Biochemist: The target is a xyloglucan glycosyltransferase 4-like protein from Trifolium: MIDDDAYDVEDPSSFPMVLVQIPMCNEREVYSQSIGAACQLDWPKDRILVQVLDDSDDANLQMLIKDEVSSWKEKGVNIVYRHRLIRTGYKAGNLKSAMSCDYVKDYEFVAIFDADFQPNPDYLKLTIPHFKD

The starting antibody Fv, numbered sequentially along each chain, is: VH: DVQLQESGPSLVKPSQTLSLTCSVTGDEDDDFYYSWIRKFPGNRLEYMGYVDDIGSTYYNPSLKSRISITRDTSKNQYYLDLNSVTTEDTATYYCANMIRGYWGQGTLVTVSA VL: DIVLTQSPATLSVTPGNSVSLSCRASQSVELFLHWYQQKSHESPRLLIKFFSKLASGIPSRFSGSGSGTDFTLSINSVETEDFGMYFCQQLNENDRTFGGGTKLEIK

The two are predicted to dock like this:
Amino acid sequence: MIDDDAYDVEDPSSFPMVLVQIPMCNEREVYSQSIGAACQLDWPKDRILVQVLDDSDDANLQMLIKDEVSSWKEKGVNIVYRHRLIRTGYKAGNLKSAMSCDYVKDYEFVAIFDADFQPNPDYLKLTIPHFKD
Amino acid sequence: DVQLQESGPSLVKPSQTLSLTCSVTGDEDDDFYYSWIRKFPGNRLEYMGYVDDIGSTYYNPSLKSRISITRDTSKNQYYLDLNSVTTEDTATYYCANMIRGYWGQGTLVTVSA
Amino acid sequence: DIVLTQSPATLSVTPGNSVSLSCRASQSVELFLHWYQQKSHESPRLLIKFFSKLASGIPSRFSGSGSGTDFTLSINSVETEDFGMYFCQQLNENDRTFGGGTKLEIK
Repeated sequence: MIDDDAYDVEDPSSFPMVLVQIPMCNEREVYSQSIGAACQLDWPKDRILVQVLDDSDDANLQMLIKDEVSSWKEKGVNIVYRHRLIRTGYKAGNLKSAMSCDYVKDYEFVAIFDADFQPNPDYLKLTIPHFKD
Repeated sequence: DVQLQESGPSLVKPSQTLSLTCSVTGDEDDDFYYSWIRKFPGNRLEYMGYVDDIGSTYYNPSLKSRISITRDTSKNQYYLDLNSVTTEDTATYYCANMIRGYWGQGTLVTVSA
Repeated sequence: DIVLTQSPATLSVTPGNSVSLSCRASQSVELFLHWYQQKSHESPRLLIKFFSKLASGIPSRFSGSGSGTDFTLSINSVETEDFGMYFCQQLNENDRTFGGGTKLEIK
């Protein structure tokens, strides 16, 4: 049998848990490309979470962004959508709420991508140090 | 795996207030808008309005001050109140999540003396 | 208010043939046009979102096209389960209006 092997170098447990956060505010032109690029990073699917943090105040844009997230979730990407829960008096609420979620504690690295950032698939492998020194 | 279920009276007398509840289960993601839509005899659909995640509302101008849409986030329930009903308000009433395209089964409300 | 005009009002078709249903908006709705199917005694079922994106679980024989004010729902090789009402809805404006519907019936 087989040369395909469960340990075959890419044992997911040897990769650090990575949280990718993409804060967005009224990003009508680039949200799809930046979300898509983050979702196509070459990293084990169960070792990465993509958080889209939408601060947009346009209901139609929120609808478009949430649909994009839902489409990637259907493709098996570990991705979630969060929006600003308080529109007055609390401008930092979206990021603070996301940082206090229980699952954030499980991630060894947090990467914050600008809303227009479109990394190549190998970005994390080029930036996060190998673990087995 | 999201389910929406409308509940309320099936018969309401003219001049009374029609009150319906939409109960949402199985939704683990944050959704922005829950809407009420009604279908009249003859297959005409009318968008009644929405309430968003922070309680902001939109109401169809044709319903003006007769309509109120509210939510209780702790119960994950959404409410429709339609005041001063007439027989022309007889319709099947639906709640829906317009972002995800999920609809309840609908509830027929008849307005009759 | 944005008025959506659907045509034809009724369309009779033999299963296996293909059809196109039209929805015309009184002003641009950009890409914010959804299509629904509603069979007797059922809730509306989302078919196409944002004028051309196939909704989850919908067969690929359904497709949407158009832009701005003129939109088309196409059903390639109609099947017996496809008979029923079809509605368009615009979501570009908060009034979220629906078209009057097209009844697809067996010829």

Structural biologist: Every structure and binding effect here is a computational prediction, not a measurement.

Biochemist: The first mutant combines heavy-chain D53→Y and light-chain F50→N. D53 hydrogen-bonds to target H83, and F50 lies against target M63, L64 and D67. Is affinity gained or lost?

Structural biologist: Predicted affinity falls sharply. No reliable pose emerges, so the cause is unclear.

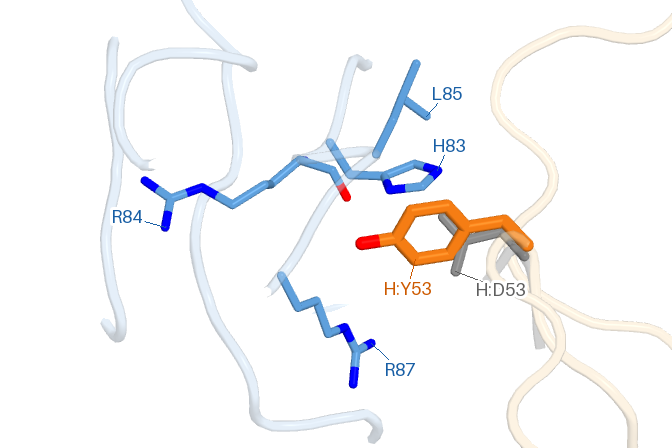
Heavy-chain D53→Y overlaid on the earlier pose near target H83 and L85, with old side chains gray, new ones orange and target residues blue. Each close-up shows one of several predicted models, with close polar atoms joined by dashes; a bond that most other predictions lack is treated as absent in the text.

Biochemist: Light-chain E30 grazes target R28, and L31 grazes target L64. How would E30→D with L31→I fare?

Structural biologist: Likely better, so this becomes the template, the design to beat. D30 forms a salt bridge with target R28, while I31 only brushes R28 and L64. The shorter acid may position its charge better, though neither substitution is isolated.

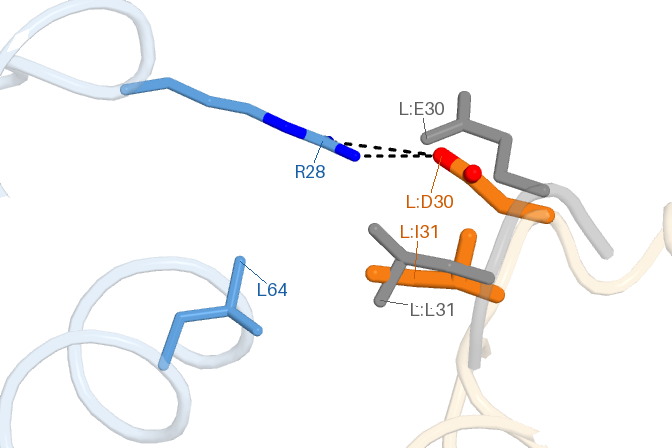
Light-chain E30→D and L31→I beside target R28 and L64.

Biochemist: Heavy-chain D29 pairs with target K73, while Y33 has no stable contact. Do D29→G and Y33→F weaken binding?

Structural biologist: No, predicted binding is about unchanged, and the template stays. The salt bridge goes, but F33 rests on target K66, perhaps compensating.

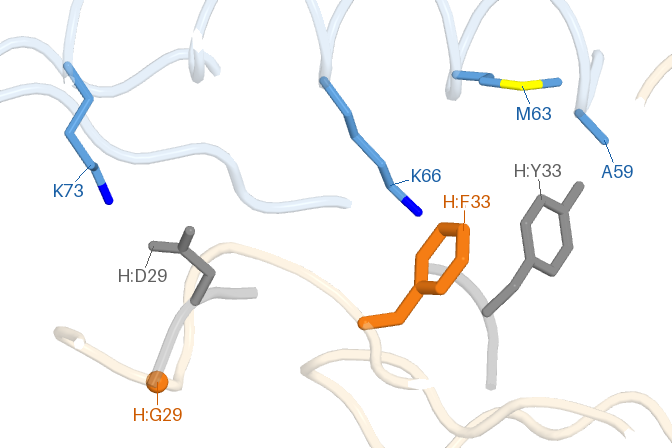
Heavy-chain D29→G and Y33→F near target K66 and K73.

Biochemist: Would light-chain D30→Y and F32→W hurt? D30 holds target R28, and F32 covers target N60 and L64.

Structural biologist: Yes, they are predicted to hurt badly. W32 keeps those partners, but the salt bridge disappears, as does light-chain N92's hydrogen bond to target N60. Lost charge pairing and added bulk may both contribute.

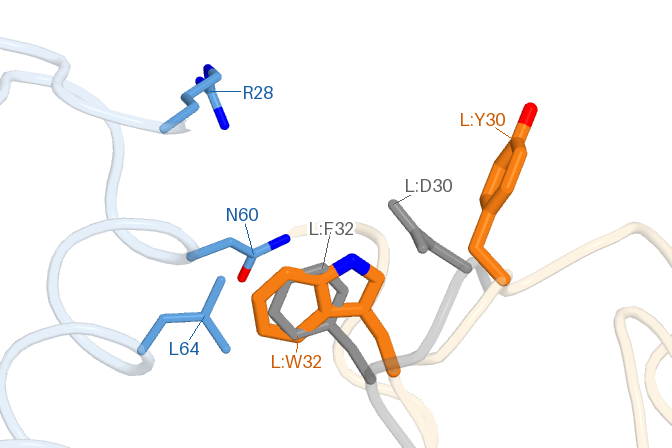
Light-chain D30→Y and F32→W near target R28, N60 and L64.

Biochemist: Do heavy-chain Y33→I and light-chain F50→L loosen the hold? Y33 lacks a steady partner, and F50 spans target M63, L64 and D67.

Structural biologist: Yes, the modelled hold is reduced. L50 no longer reaches M63, and I33 just skims target Q62 and K66. A flat ring may cover this helix better than a branched side chain.

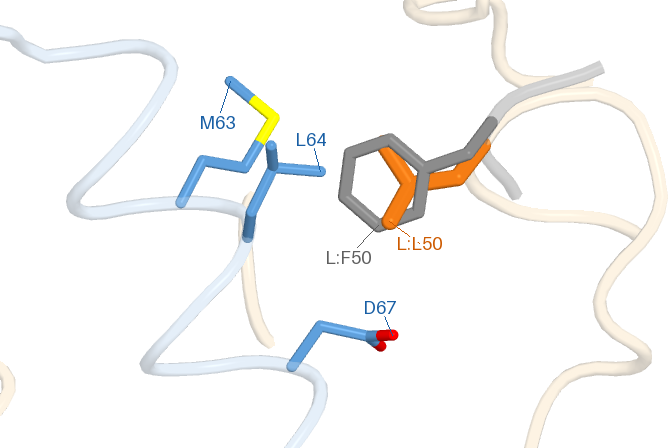
Light-chain F50→L against target M63, L64 and D67.

Biochemist: Is heavy-chain D31→Y with light-chain F50→Y worth pursuing? D31 only brushes target K66, and F50 still has its three partners.

Structural biologist: Yes, it is predicted to bind better and becomes the template. Y31 packs against target K66 and Y81, with a backbone hydrogen bond to K66. Y50 gives up target M63 but keeps L64 and hydrogen-bonds to D67. The pose shifts, and heavy-chain R100 engages target D67 and S71 as light-chain K53 releases them. Both tyrosines plausibly help.

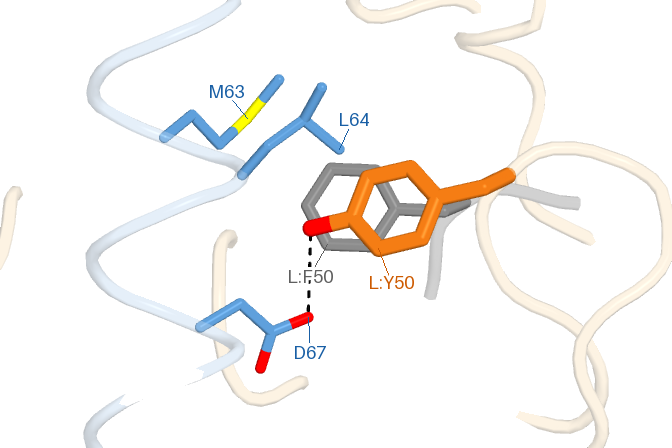
Light-chain F50→Y beside target M63, L64 and D67.

Biochemist: Neither heavy-chain D30 nor Y34 touches the target consistently. Do D30→S and Y34→W gain or lose affinity?

Structural biologist: They gain it in the prediction, giving a new template. S30 makes a backbone hydrogen bond to target S70 and rests against K73, which heavy-chain D29 releases. Heavy-chain Y31 moves onto target S70 and hydrogen-bonds to E74. The loop seems better seated, though W34 makes no lasting contact and its share is unknown.

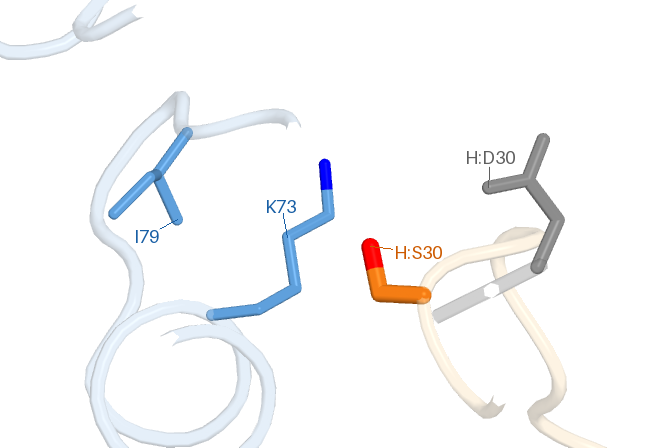
Heavy-chain D30→S near target K73 and I79, with the old binder overlaid on the new pose.

Biochemist: With heavy-chain S30 on target S70 and K73, and Y31 on target S70 and E74, how would S30→R and Y31→R fare?

Structural biologist: Likely far worse. Neither arginine finds a steady partner, and heavy-chain Y33 loses its hydrogen bond to target K66. Long, positive side chains may be unwelcome near the target's lysines.

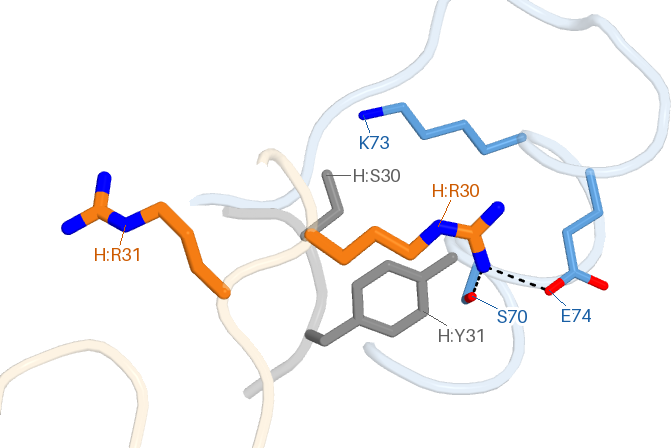
Heavy-chain S30→R and Y31→R near target S70, K73 and E74, with the old binder overlaid on the new pose.

Biochemist: Heavy-chain Y33 now sits on target M63 and K66, and I99 on target M63 and D67. Do Y33→V and I99→W make a weaker binder?

Structural biologist: Yes, weaker by prediction. W99 keeps isoleucine's partners and adds K66, but V33 loses touch. Valine probably cannot reach as far as the ring.

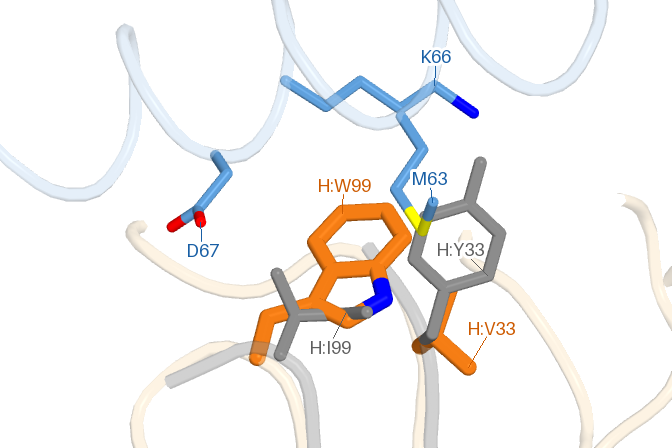
Heavy-chain Y33→V and I99→W around target M63, K66 and D67.

Biochemist: Would light-chain L91→I and R96→E hurt? L91 presses on target M63, which R96 only grazes.

Structural biologist: Yes, a large loss is predicted. I91 keeps M63, E96 has no stable contact, and heavy-chain Y31 and Y33 lose some packing. The charge reversal might unsettle neighboring loops, but the contacts hardly explain so large a drop.

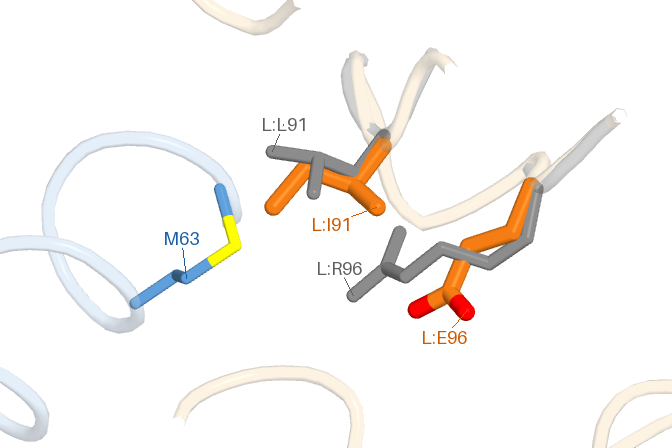
Light-chain L91→I and R96→E near target M63.

Biochemist: Heavy-chain Y31 hydrogen-bonds to target E74, and D53 now pairs with target K66. Do Y31→F and D53→F reduce the hold?

Structural biologist: Yes, the computed hold weakens. F31 loses contact, while F53 trades the salt bridge for packing on target K66 and Y81. The hydroxyl, the charge or both seem to matter.

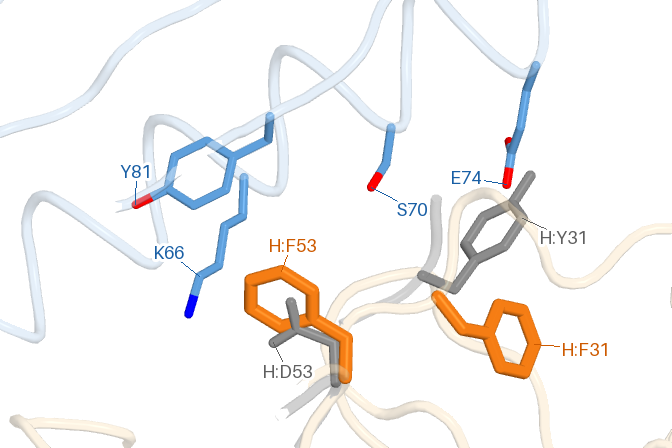
Heavy-chain Y31→F and D53→F among target K66, S70, E74 and Y81.

Biochemist: Is heavy-chain Y102→W with light-chain K49→Q worth pursuing? Y102 hydrogen-bonds to target E74, and K49, in the framework, pairs with target D67.

Structural biologist: No, it is expected to bind worse. W102 touches E74 without the hydrogen bond, Q49 merely brushes D67, and heavy-chain Y31 also loses E74. These acids apparently want well-placed donors or positive charges.

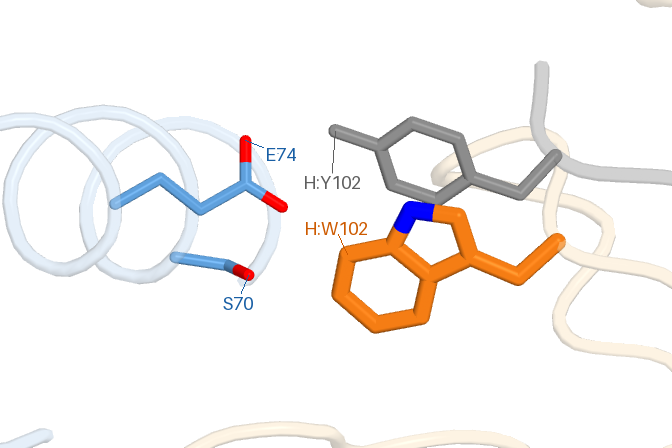
Heavy-chain Y102→W beside target S70 and E74.

Biochemist: Light-chain F32 covers target N60, M63 and L64, and Y50 meets target L64 and D67. Do F32→N and Y50→R gain or lose affinity?

Structural biologist: Predicted affinity drops steeply. With no dependable pose, I can only infer that the hydrophobic patch misses its rings.

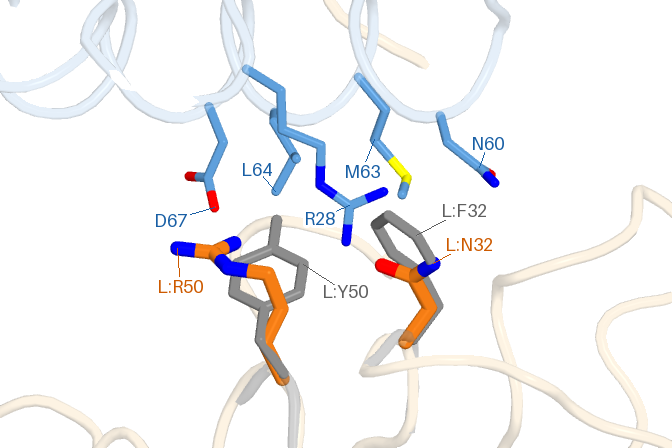
Light-chain F32→N and Y50→R overlaid on the earlier pose near target N60, M63, L64 and D67.

Biochemist: How would heavy-chain I99→A with light-chain N94→F fare? I99 lies on target M63 and D67, and N94 skims target A59.

Structural biologist: Likely worse. A99 loses M63 and scarcely reaches D67, while F94 finds no partner. Alanine probably leaves a gap.

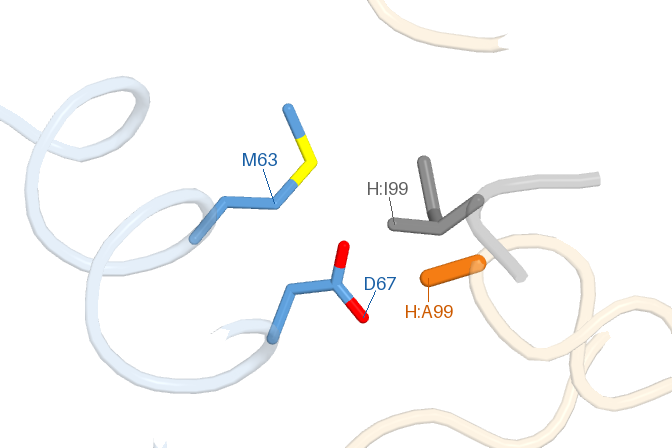
Heavy-chain I99→A near target M63 and D67.

Biochemist: Heavy-chain S56 has no steady contact. Light-chain E93 makes a backbone hydrogen bond to target N60 but lies near another acid, target D58. Do S56→D and E93→N weaken binding?

Structural biologist: No, predicted binding holds about level, and the template stays. D56 remains unengaged, while N93 removes the like-charge pairing and adds a hydrogen bond to N60. Perhaps solvent already screens that repulsion.

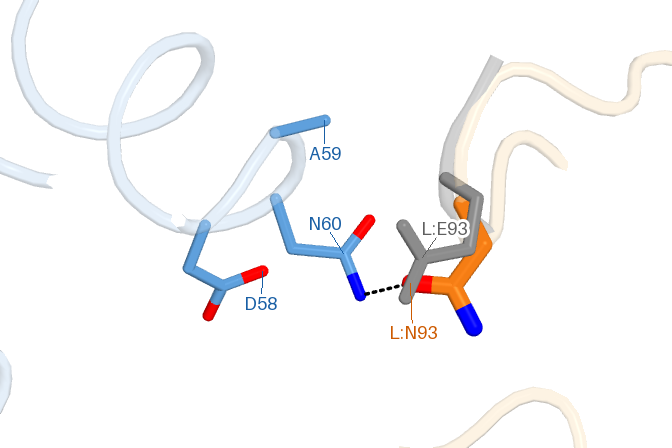
Light-chain E93→N beside target D58, A59 and N60.

Biochemist: Would heavy-chain F32→L and R100→I hurt? F32 rests on target K66 and Y81. R100 forms salt bridges with target D67 and E74, lying across S70 and S71.

Structural biologist: Yes, severely in the prediction. L32 keeps its partners and adds target Q62, but I100 makes no stable contact. The pose shifts, and heavy-chain S30 and Y31 leave target S70. Losing both salt bridges is the likeliest cause, though it is not isolated.

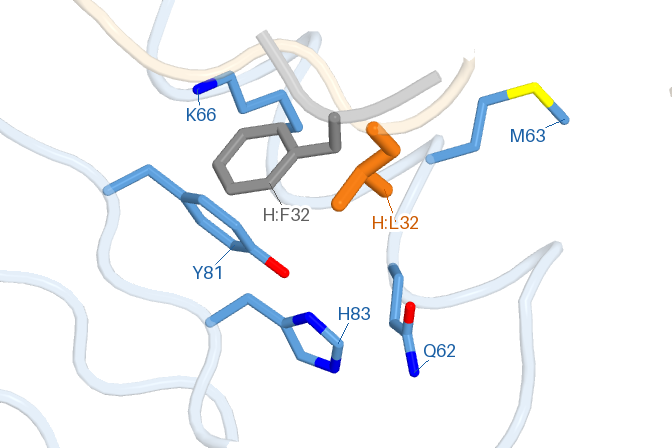
Heavy-chain F32→L near target Q62, K66 and Y81, with the old binder overlaid on the new pose.

Biochemist: Do heavy-chain I99→L and light-chain E93→S reduce the hold? I99 touches target M63 and D67, and E93 bonds to target N60.

Structural biologist: No, the modelled hold is essentially unaffected, so the template stays. L99 keeps both partners, suggesting that similar size suffices. S93 lets go of N60, but light-chain N92 gains a backbone hydrogen bond to it.

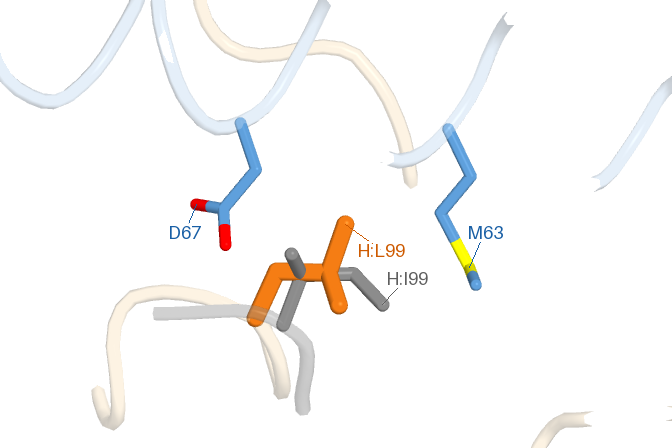
Heavy-chain I99→L against target M63 and D67.

Biochemist: Which design is best overall?

Structural biologist: The one carrying heavy-chain D30→S, D31→Y and Y34→W with light-chain E30→D, L31→I and F50→Y. It is predicted to bind far better than the start, with moderate confidence in its interface: VH: DVQLQESGPSLVKPSQTLSLTCSVTGDEDSYFYWSWIRKFPGNRLEYMGYVDDIGSTYYNPSLKSRISITRDTSKNQYYLDLNSVTTEDTATYYCANMIRGYWGQGTLVTVSA VL: DIVLTQSPATLSVTPGNSVSLSCRASQSVDIFLHWYQQKSHESPRLLIKYFSKLASGIPSRFSGSGSGTDFTLSINSVETEDFGMYFCQQLNENDRTFGGGTKLEIK

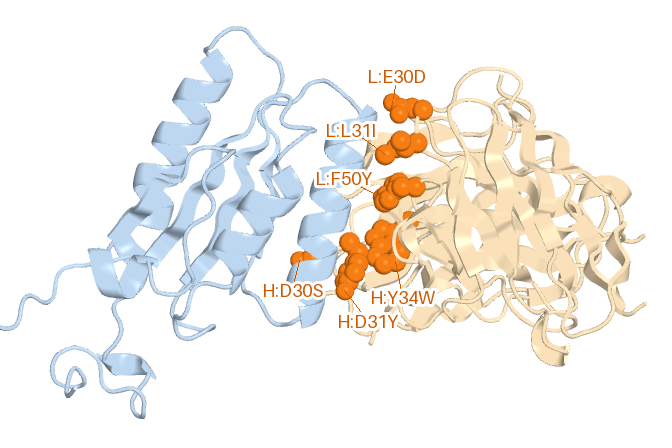
The final complex, with the target pale blue, the binder pale orange and side chains differing from the start as orange spheres.

Biochemist: What does this target want from a binder?

Structural biologist: The predictions favor hydrophobic cover for one helix, bordered by matched polar groups, though paired substitutions leave individual credit uncertain. Around target M63 and L64, they favor light-chain F32, Y50 and L91, an aromatic ring at heavy-chain 33, and isoleucine or leucine at heavy-chain 99.

Target D67 and E74 suit positive charges and hydroxyls, from heavy-chain R100, Y31 and Y102 and light-chain K49 and Y50. Target R28 and K66 suit aspartates at light-chain 30 and heavy-chain 53, respectively. Small heavy-chain S30 fits beside target S70, and heavy-chain F32 covers target Y81.

The predictions argue against stripping those rings or charges, placing arginines at heavy-chain 30 and 31, or making heavy-chain 99 much larger or smaller. Extra contacts alone do not ensure better predicted binding.